# Shaping a minibinder against a TetR family regulator

A tryptophan at the end of a helix, flanked by an arginine and a second tryptophan, marks this site on a TetR family transcriptional regulator from the Rhizobium/Agrobacterium group. The site also spans other helices and a loop near the target's N-terminus.

Target sequence: MQATTSITNSAPRGARRSARAHDAILSAATKLAEEGGYLSVSIEKIAASANVGKQTIYRWWPNKAALYVEVYCQLADTLHLSEDTGELFSDLSVMTRKLLAIYDDTPAATILSGLVLEAQSDPAAMRQLHEIYIQPRRGIVGAIVRRAQERGQASRSVDPDFISDLFSSFVWFKLLIQPTPPDNSSIENLVQALVTIAVAGCDGPVMPRATIEGA

Starting minibinder, 94 residues: SPFLLMLRQTLRRVIEAYEEKMGGELDALDFDLLRRLRRIADRIRRDEVTEGDLQEAAEVLAAMDERANDEDLADMIGFASPRVYDNLERIANQ

Structure prediction before any mutation:
Amino acid sequence: MQATTSITNSAPRGARRSARAHDAILSAATKLAEEGGYLSVSIEKIAASANVGKQTIYRWWPNKAALYVEVYCQLADTLHLSEDTGELFSDLSVMTRKLLAIYDDTPAATILSGLVLEAQSDPAAMRQLHEIYIQPRRGIVGAIVRRAQERGQASRSVDPDFISDLFSSFVWFKLLIQPTPPDNSSIENLVQALVTIAVAGCDGPVMPRATIEGA
Amino acid sequence: SPFLLMLRQTLRRVIEAYEEKMGGELDALDFDLLRRLRRIADRIRRDEVTEGDLQEAAEVLAAMDERANDEDLADMIGFASPRVYDNLERIANQ
């Protein structure tokens, strides 16, 4: 779908046809994962469902993980459009509410869980997940925190990537270990905790260990 | 951007297919097209890609399409073009 709105008169022959095939493959992959789960889907099933040859899929994607990373990115695309509200708490809150809506309305959470699980035993899958999903996702949360630092709303001693990793770690824990998607209250608690850390920073007073442990 | 990184993967696959399908002897224009596409893919990897680079990628892909005599190669070039235009739109909307 995305490609058909941008194609100009100088584009390669068959670009619109290829864009339609691309969209059909992504749609089939999404539907099959929703129906039977990520692990039950094969490239063969997707090809049959999209009415394309298996070789056509392999021209676009080297493996199933690459395909489903793209499906996930498409389903989660609205996250990068999060508004700049001017405040750290509301920026993170808006972004997390959009994430929850994506998980409620699409199979994105199920797809991500399957991708992460497969990546534990498949280095090629791990490379796709890391390069396409993990690296860029740090950018969304990181940018929110960096803006807050520039505005004096967060401590400069806090690493924006650390905040991003805490966010992702919590979401993955919920998806992989406690086999339930995160809900509104747990995400709200997370956002509050992340803001508290970002505001307080790492350069505040440190309680002496002997005093704290009071042994 | 994940969409830029996916574009880079696609461009590398086009480069490999072009070298394979156009046969054992590429002419000077073929080498120039490949060089330009490789440079753009590398700029994406370095997070240095510009709107002008993506416009050039679209031009290179169109030129490669005109020279392609193999249907599989033409299909791969056709698959790559939508990703270039999608990323051009994304940059314009930032």

All structures and outcomes here come from computational prediction, and none is measured. Each trial edits the incumbent, the best binder so far. Residues belong to the binder unless marked as the target's.

## Helix 1 and the middle of helix 4

Problem: If the incumbent acquires Pro2→Val, which way does binding move?

Solution: Downward, by prediction. At the start of helix 1, either side chain rests against the target's Cys73 and Pro136, so the contacts do not explain the loss. The starting design remains the incumbent.

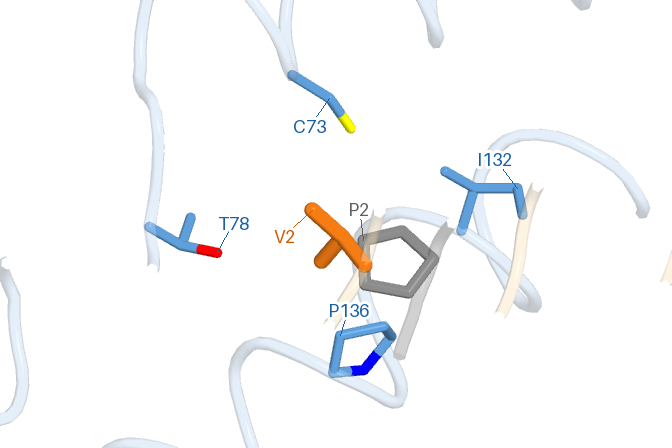
Pro2→Val, with the old side chain gray, the new one orange, and target Cys73, Thr78, Ile132 and Pro136 blue. Each close-up shows one of several predicted models, with close polar atoms joined by dashes; the text counts only contacts that most of the models share.

Problem: Does the Phe3→Arg variant outperform the incumbent?

Solution: No, its predicted binding is far worse. Phe3 in helix 1 lies against the target's Cys73, Gln74 and Asp77, while the variant cannot be placed reliably. A flexible, charged chain probably replaces the ring's packing poorly, even with an acid nearby.

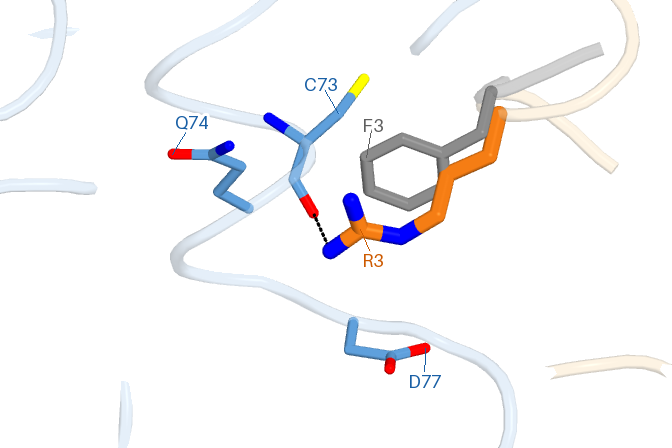
Phe3→Arg beside target Cys73, Gln74 and Asp77.

Problem: My budget covers only improvements. Does Arg13→Asn/Gly78→Arg qualify?

Solution: It doesn't; modelled binding falls. Arg13 in helix 1 hydrogen-bonds to the backbone of target Tyr58 and Arg59, whereas the shorter asparagine holds no lasting contact. Gly78 only grazes the target, and Arg78 meets target Gly14. Ile77 and Ser81 leave target Pro12, though Asp75 and Tyr85 gain packing. Neither edit can be blamed alone.

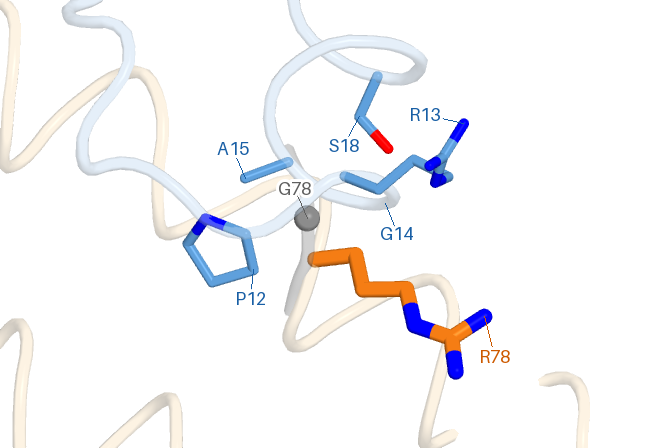
Gly78→Arg with target Pro12, Arg13, Gly14, Ala15 and Ser18.

Problem: Does Ser81→Asp leave binding better or worse?

Solution: Far worse, in the prediction. Ser81 in helix 4 sits against target Pro12, and with aspartate no dependable complex emerges. A larger, charged group may be hard to accommodate against that nonpolar ring.

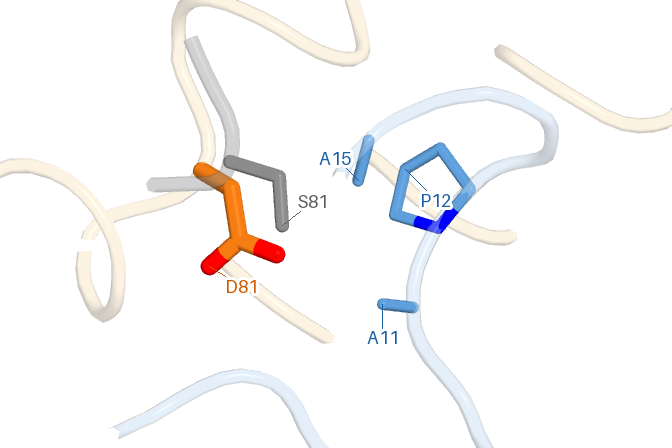
Ser81→Asp laid onto the earlier pose, with target Ala11, Pro12 and Ala15.

Problem: How does Met6→Leu affect recognition of the target?

Solution: Predicted recognition improves, and this variant becomes the incumbent. In helix 1, leucine keeps methionine's contacts with target Glu70 and Ile132 but gives up target Cys73. Meanwhile Asp75 gains packing and a hydrogen bond with target Trp60. The less flexible hydrophobic side chain may seat the binder better.

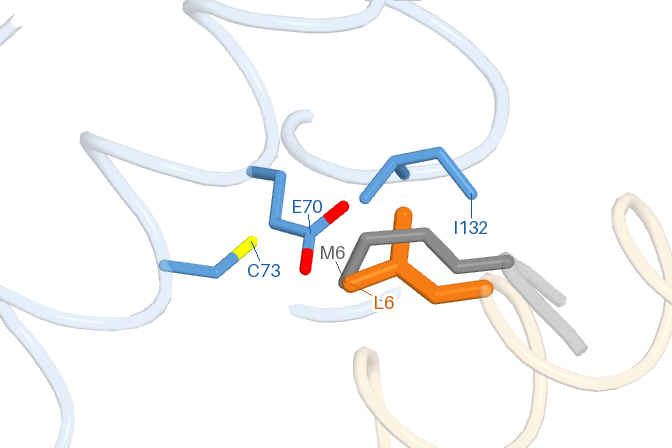
Met6→Leu among target Glu70, Cys73 and Ile132.

## Hydrogen bonds, salt bridges and rings on helices 1 and 4

Problem: Suppose the incumbent takes on Gln9→Asn/Tyr85→Ser. Where does binding go?

Solution: Steeply downward, as computed. Gln9 hydrogen-bonds to target Gln128 and Glu131 and leans on target Ile132; asparagine hardly reaches this patch. Serine loses Tyr85's packing against target Ser6 and Thr8 and its hydrogen bond to the latter. Asp75 also releases target Trp60. Lost reach at either position could be responsible.

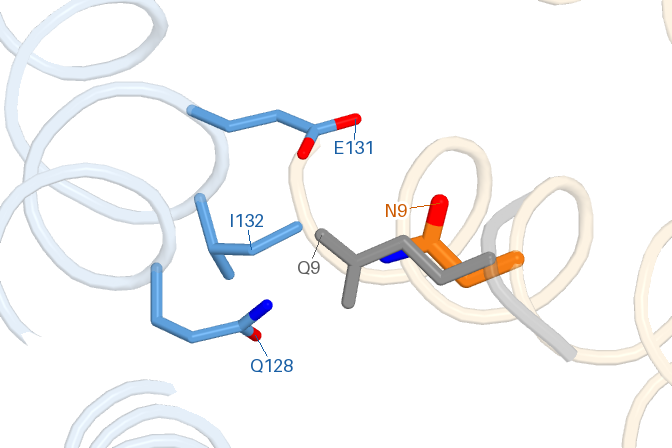
Gln9→Asn facing target Gln128, Glu131 and Ile132.

Problem: Does Leu61→Ala/Tyr85→Arg beat the incumbent?

Solution: No, it is predicted to bind far worse, with no trustworthy placement. In the incumbent, Leu61 in helix 3 merely brushes target Pro12, while Tyr85 lies along the target's N-terminal loop. Losing the ring may matter, but trimming leucine could also loosen the binder's fold.

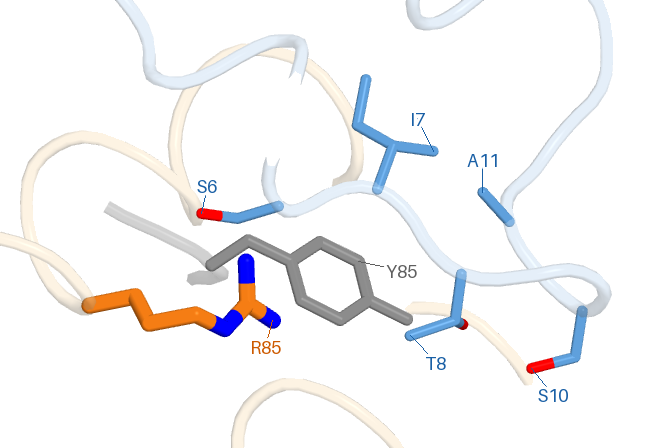
Tyr85→Arg laid onto the earlier pose, with target Ser6, Ile7, Thr8, Ser10 and Ala11.

Problem: If I can fund only stronger binders, is Arg83→Met/Arg90→Glu eligible?

Solution: It isn't; expected binding drops sharply. These helix 4 arginines form salt bridges with target Glu70 and Asp77, respectively, and the variant finds no convincing fit. Removing one positive charge and reversing the other probably suits this acidic patch badly, though their shares are unknown.

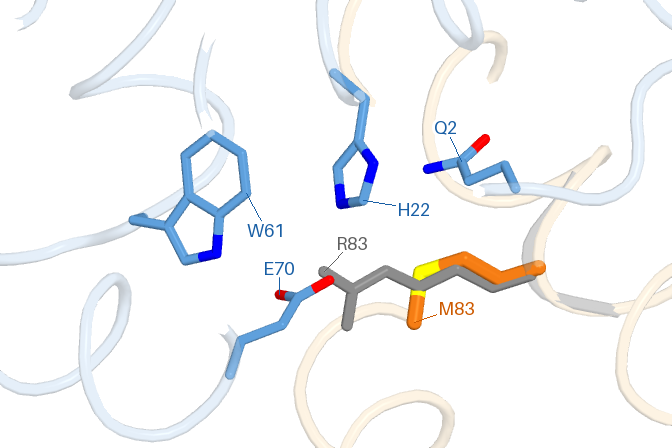
Arg83→Met laid onto the earlier pose, with target Gln2, His22, Trp61 and Glu70.

Problem: Is binding better or worse after Phe3→Val?

Solution: Much worse, as modelled. Phe3 covers target Cys73, Gln74 and Asp77, but with valine the binding arrangement becomes uncertain. Since both arginine and a small hydrophobic residue fare poorly, the position seems to need the ring's size and shape.

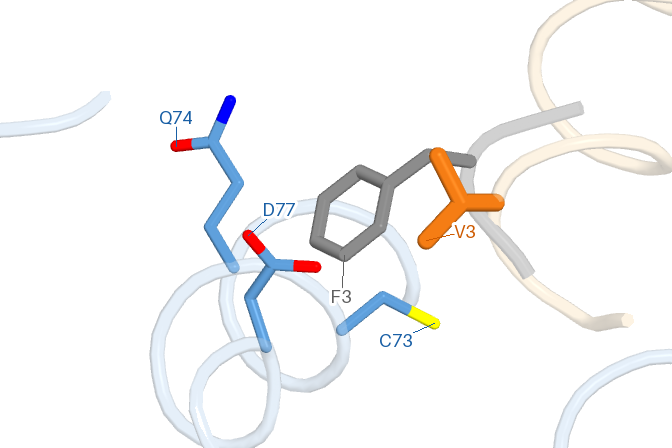
Phe3→Val beside target Cys73, Gln74 and Asp77.

## The target's N-terminal loop and helical face

Problem: Could you explain what Asp65→Glu/Ser81→Lys does to recognition?

Solution: Computed recognition suffers greatly. Asp65 in helix 3 touches target Pro12 and holds target Arg13 through a salt bridge and hydrogen bonds; Ser81 meets the same proline. Neither replacement keeps a stable contact. The binder shifts, parting Ile77 from target Pro12 and Asp75 from target Trp60. One or both longer chains may crowd the loop.

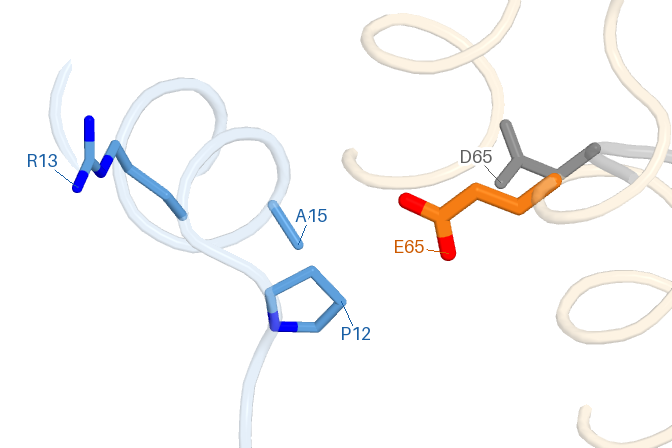
Asp65→Glu near target Pro12, Arg13 and Ala15.

Problem: Which way would binding move with Pro2→Val/Arg90→Trp?

Solution: Far downward, the prediction says, leaving no reliable complex. Pro2 normally meets target Cys73 and Pro136, and Arg90 pairs with target Asp77. Valine alone causes a smaller loss, which suggests that trading the salt bridge for a bulky neutral ring adds harm.

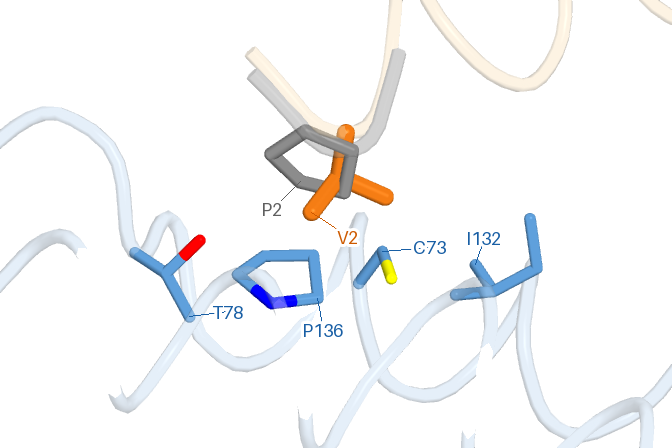
Pro2→Val with target Cys73, Thr78, Ile132 and Pro136.

Problem: Does Gln9→Thr outperform the incumbent?

Solution: No, its modelled binding is far weaker. Threonine loses the hydrogen bonds to target Gln128 and Glu131 and the contact with target Ile132. Leu6 picks up target Cys73, while Pro82 leaves target Ala19. Polarity alone seems insufficient here without glutamine's length.

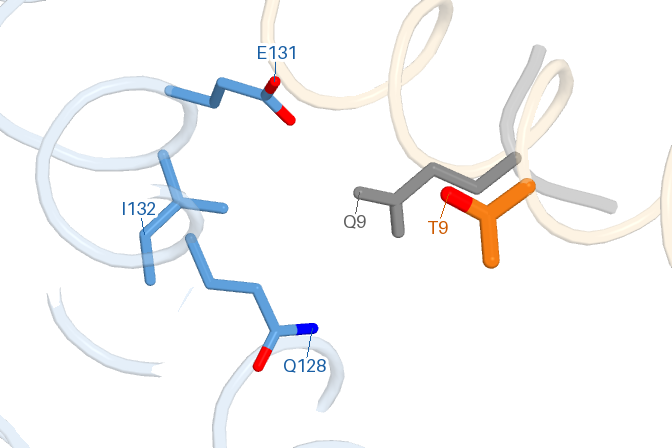
Gln9→Thr facing target Gln128, Glu131 and Ile132.

Problem: On a budget reserved for gains, does Asp65→Asn/Ser81→Ala qualify?

Solution: It doesn't; predicted binding declines. Asn65 keeps the packing and a hydrogen bond to the backbone of target Arg13 but loses the salt bridge. Ala81 still meets target Pro12. Asp75 exchanges target Trp60 for a salt bridge with target Arg17. Either edit could underlie the decline.

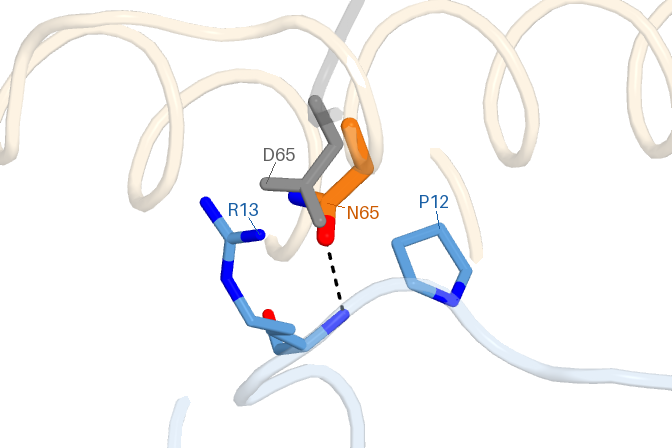
Asp65→Asn beside target Pro12 and Arg13.

Problem: Does the Leu6→Asn/Ile77→Val variant hold the target more or less tightly than the incumbent?

Solution: Far less tightly, by computation, and the binder's position is unresolved. In the incumbent, Leu6 nestles against target Glu70 and Ile132, and Ile77 in helix 4 against target Pro12. A polar amide and a shortened side chain both remove nonpolar surface, a plausible cause.

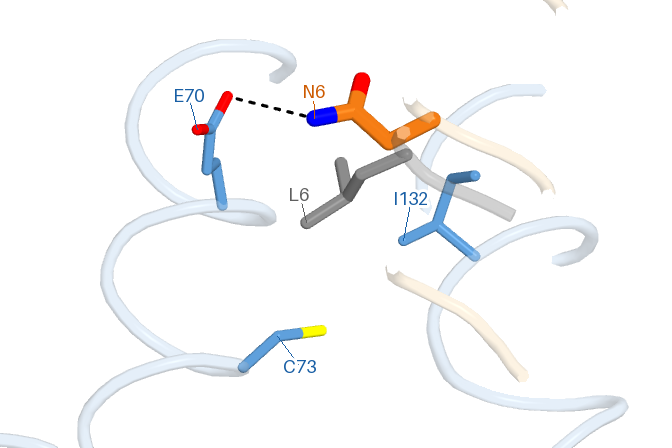
Leu6→Asn among target Glu70, Cys73 and Ile132.

Problem: What happens to recognition with Asp65→Leu/Pro82→Phe?

Solution: It is predicted to improve greatly, and both edits join Leu6 in the new incumbent. Pro82 in helix 4 touches target Gln2 and Ala19, whereas phenylalanine spreads across target Thr5, Ile7, Ala15, Ala19 and His22. The backbone of Phe79 gains a hydrogen bond to target Ser18, Asp75 settles against target Arg59, and Tyr85 reaches target Ala11.

Leu65 makes no lasting contact, and Ile77 and Ser81 leave target Pro12, so the old grip around target Arg13 is dispensable here. The new ring plausibly fills a largely nonpolar hollow, and removing proline may steady the helix, but neither edit is tested alone.

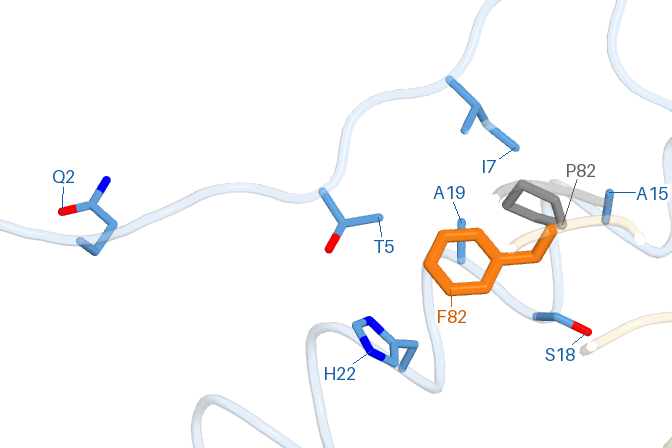
Pro82→Phe with target Thr5, Ile7, Ala15, Ser18, Ala19 and His22.

## Around the target's Arg59 and Trp60

Problem: If the incumbent acquires Asp72→Gln, where does binding move?

Solution: Probably nowhere; the prediction stays flat and the incumbent stands. In helix 4, glutamine still lies against target Arg59 but loses the salt bridge. Asp86 gains target Thr5, and Leu5 leaves target Pro136. Asp75 also pairs with that arginine, perhaps making the charge of Asp72 redundant.

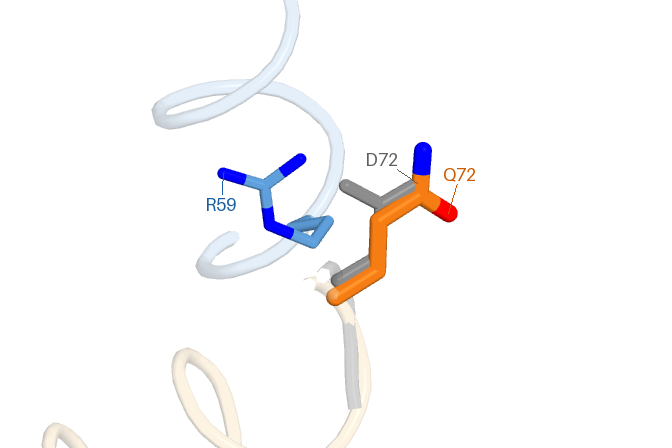
Asp72→Gln beside target Arg59.

Problem: Does Arg13→Gly bind better than the incumbent?

Solution: No, they are predicted to perform alike, so arginine stays. Glycine gives up the hydrogen bonds to the backbone of target Tyr58 and Arg59 and the packing against target Pro62, while Phe82 loses target Thr5. These contacts apparently add little, perhaps because water can satisfy the backbone equally well.

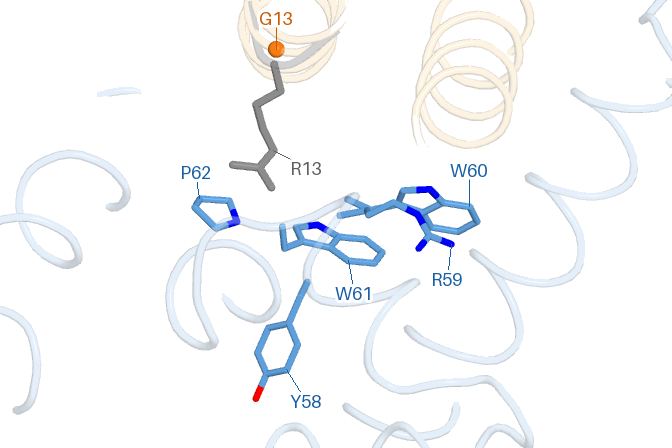
Arg13→Gly with target Tyr58, Arg59, Trp60, Trp61 and Pro62.

Problem: Does Phe79→Leu leave binding better or worse?

Solution: Worse, as modelled. Phe79 in helix 4 contacts target His22, Trp60 and Trp61, and its backbone bonds to target Ser18. Leucine keeps only target Trp60. The binder's Arg13 also rearranges, and Phe82 loses target Thr5. This aromatic cluster probably suits a broad ring better than a branched chain.

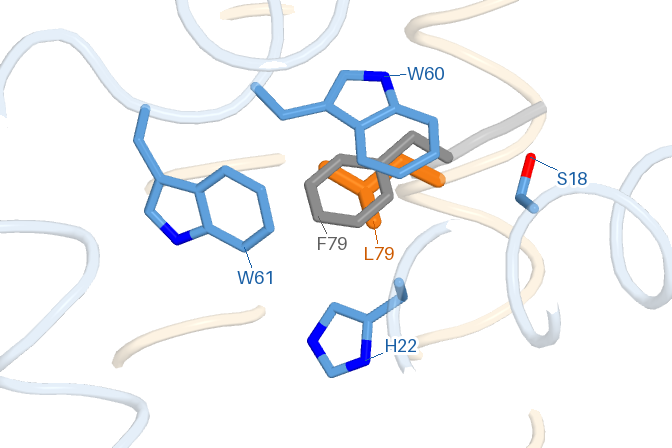
Phe79→Leu among target Ser18, His22, Trp60 and Trp61.

## The whole interface

The best design carries Met6→Leu/Asp65→Leu/Pro82→Phe and is predicted to bind far better than the start.

Final sequence: SPFLLLLRQTLRRVIEAYEEKMGGELDALDFDLLRRLRRIADRIRRDEVTEGDLQEAAEVLAAMLERANDEDLADMIGFASFRVYDNLERIANQ

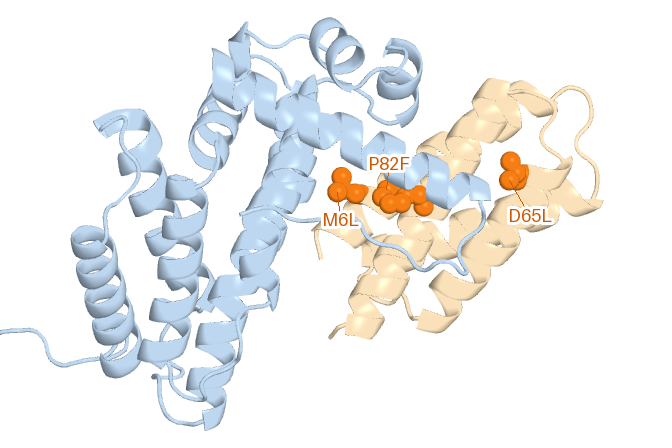
The final complex, with the target pale blue, the binder pale orange and the side chains that differ from the start as orange spheres.

On helix 1, the predictions favor a ring at position 3, leucine over methionine at 6, proline over valine at 2, and glutamine at 9 to reach target Gln128 and Glu131.

On helix 4, they favor phenylalanine at 79 against the target's aromatic cluster, and phenylalanine at 82, tested only alongside Leu65, between the target's N-terminal loop and the following helix. Paired edits also support keeping Tyr85 along that loop, and Arg83 and Arg90 opposite target Glu70 and Asp77. Asp75 links target Arg59 and Trp60 but is never varied.

The predictions argue against shortening Gln9, replacing the rings at 3 or 79, or putting charge at 81. By contrast, Arg13 and Asp72 each tolerate the substitution tried in the final design, so a modelled hydrogen bond or salt bridge does not by itself show that a residue is needed.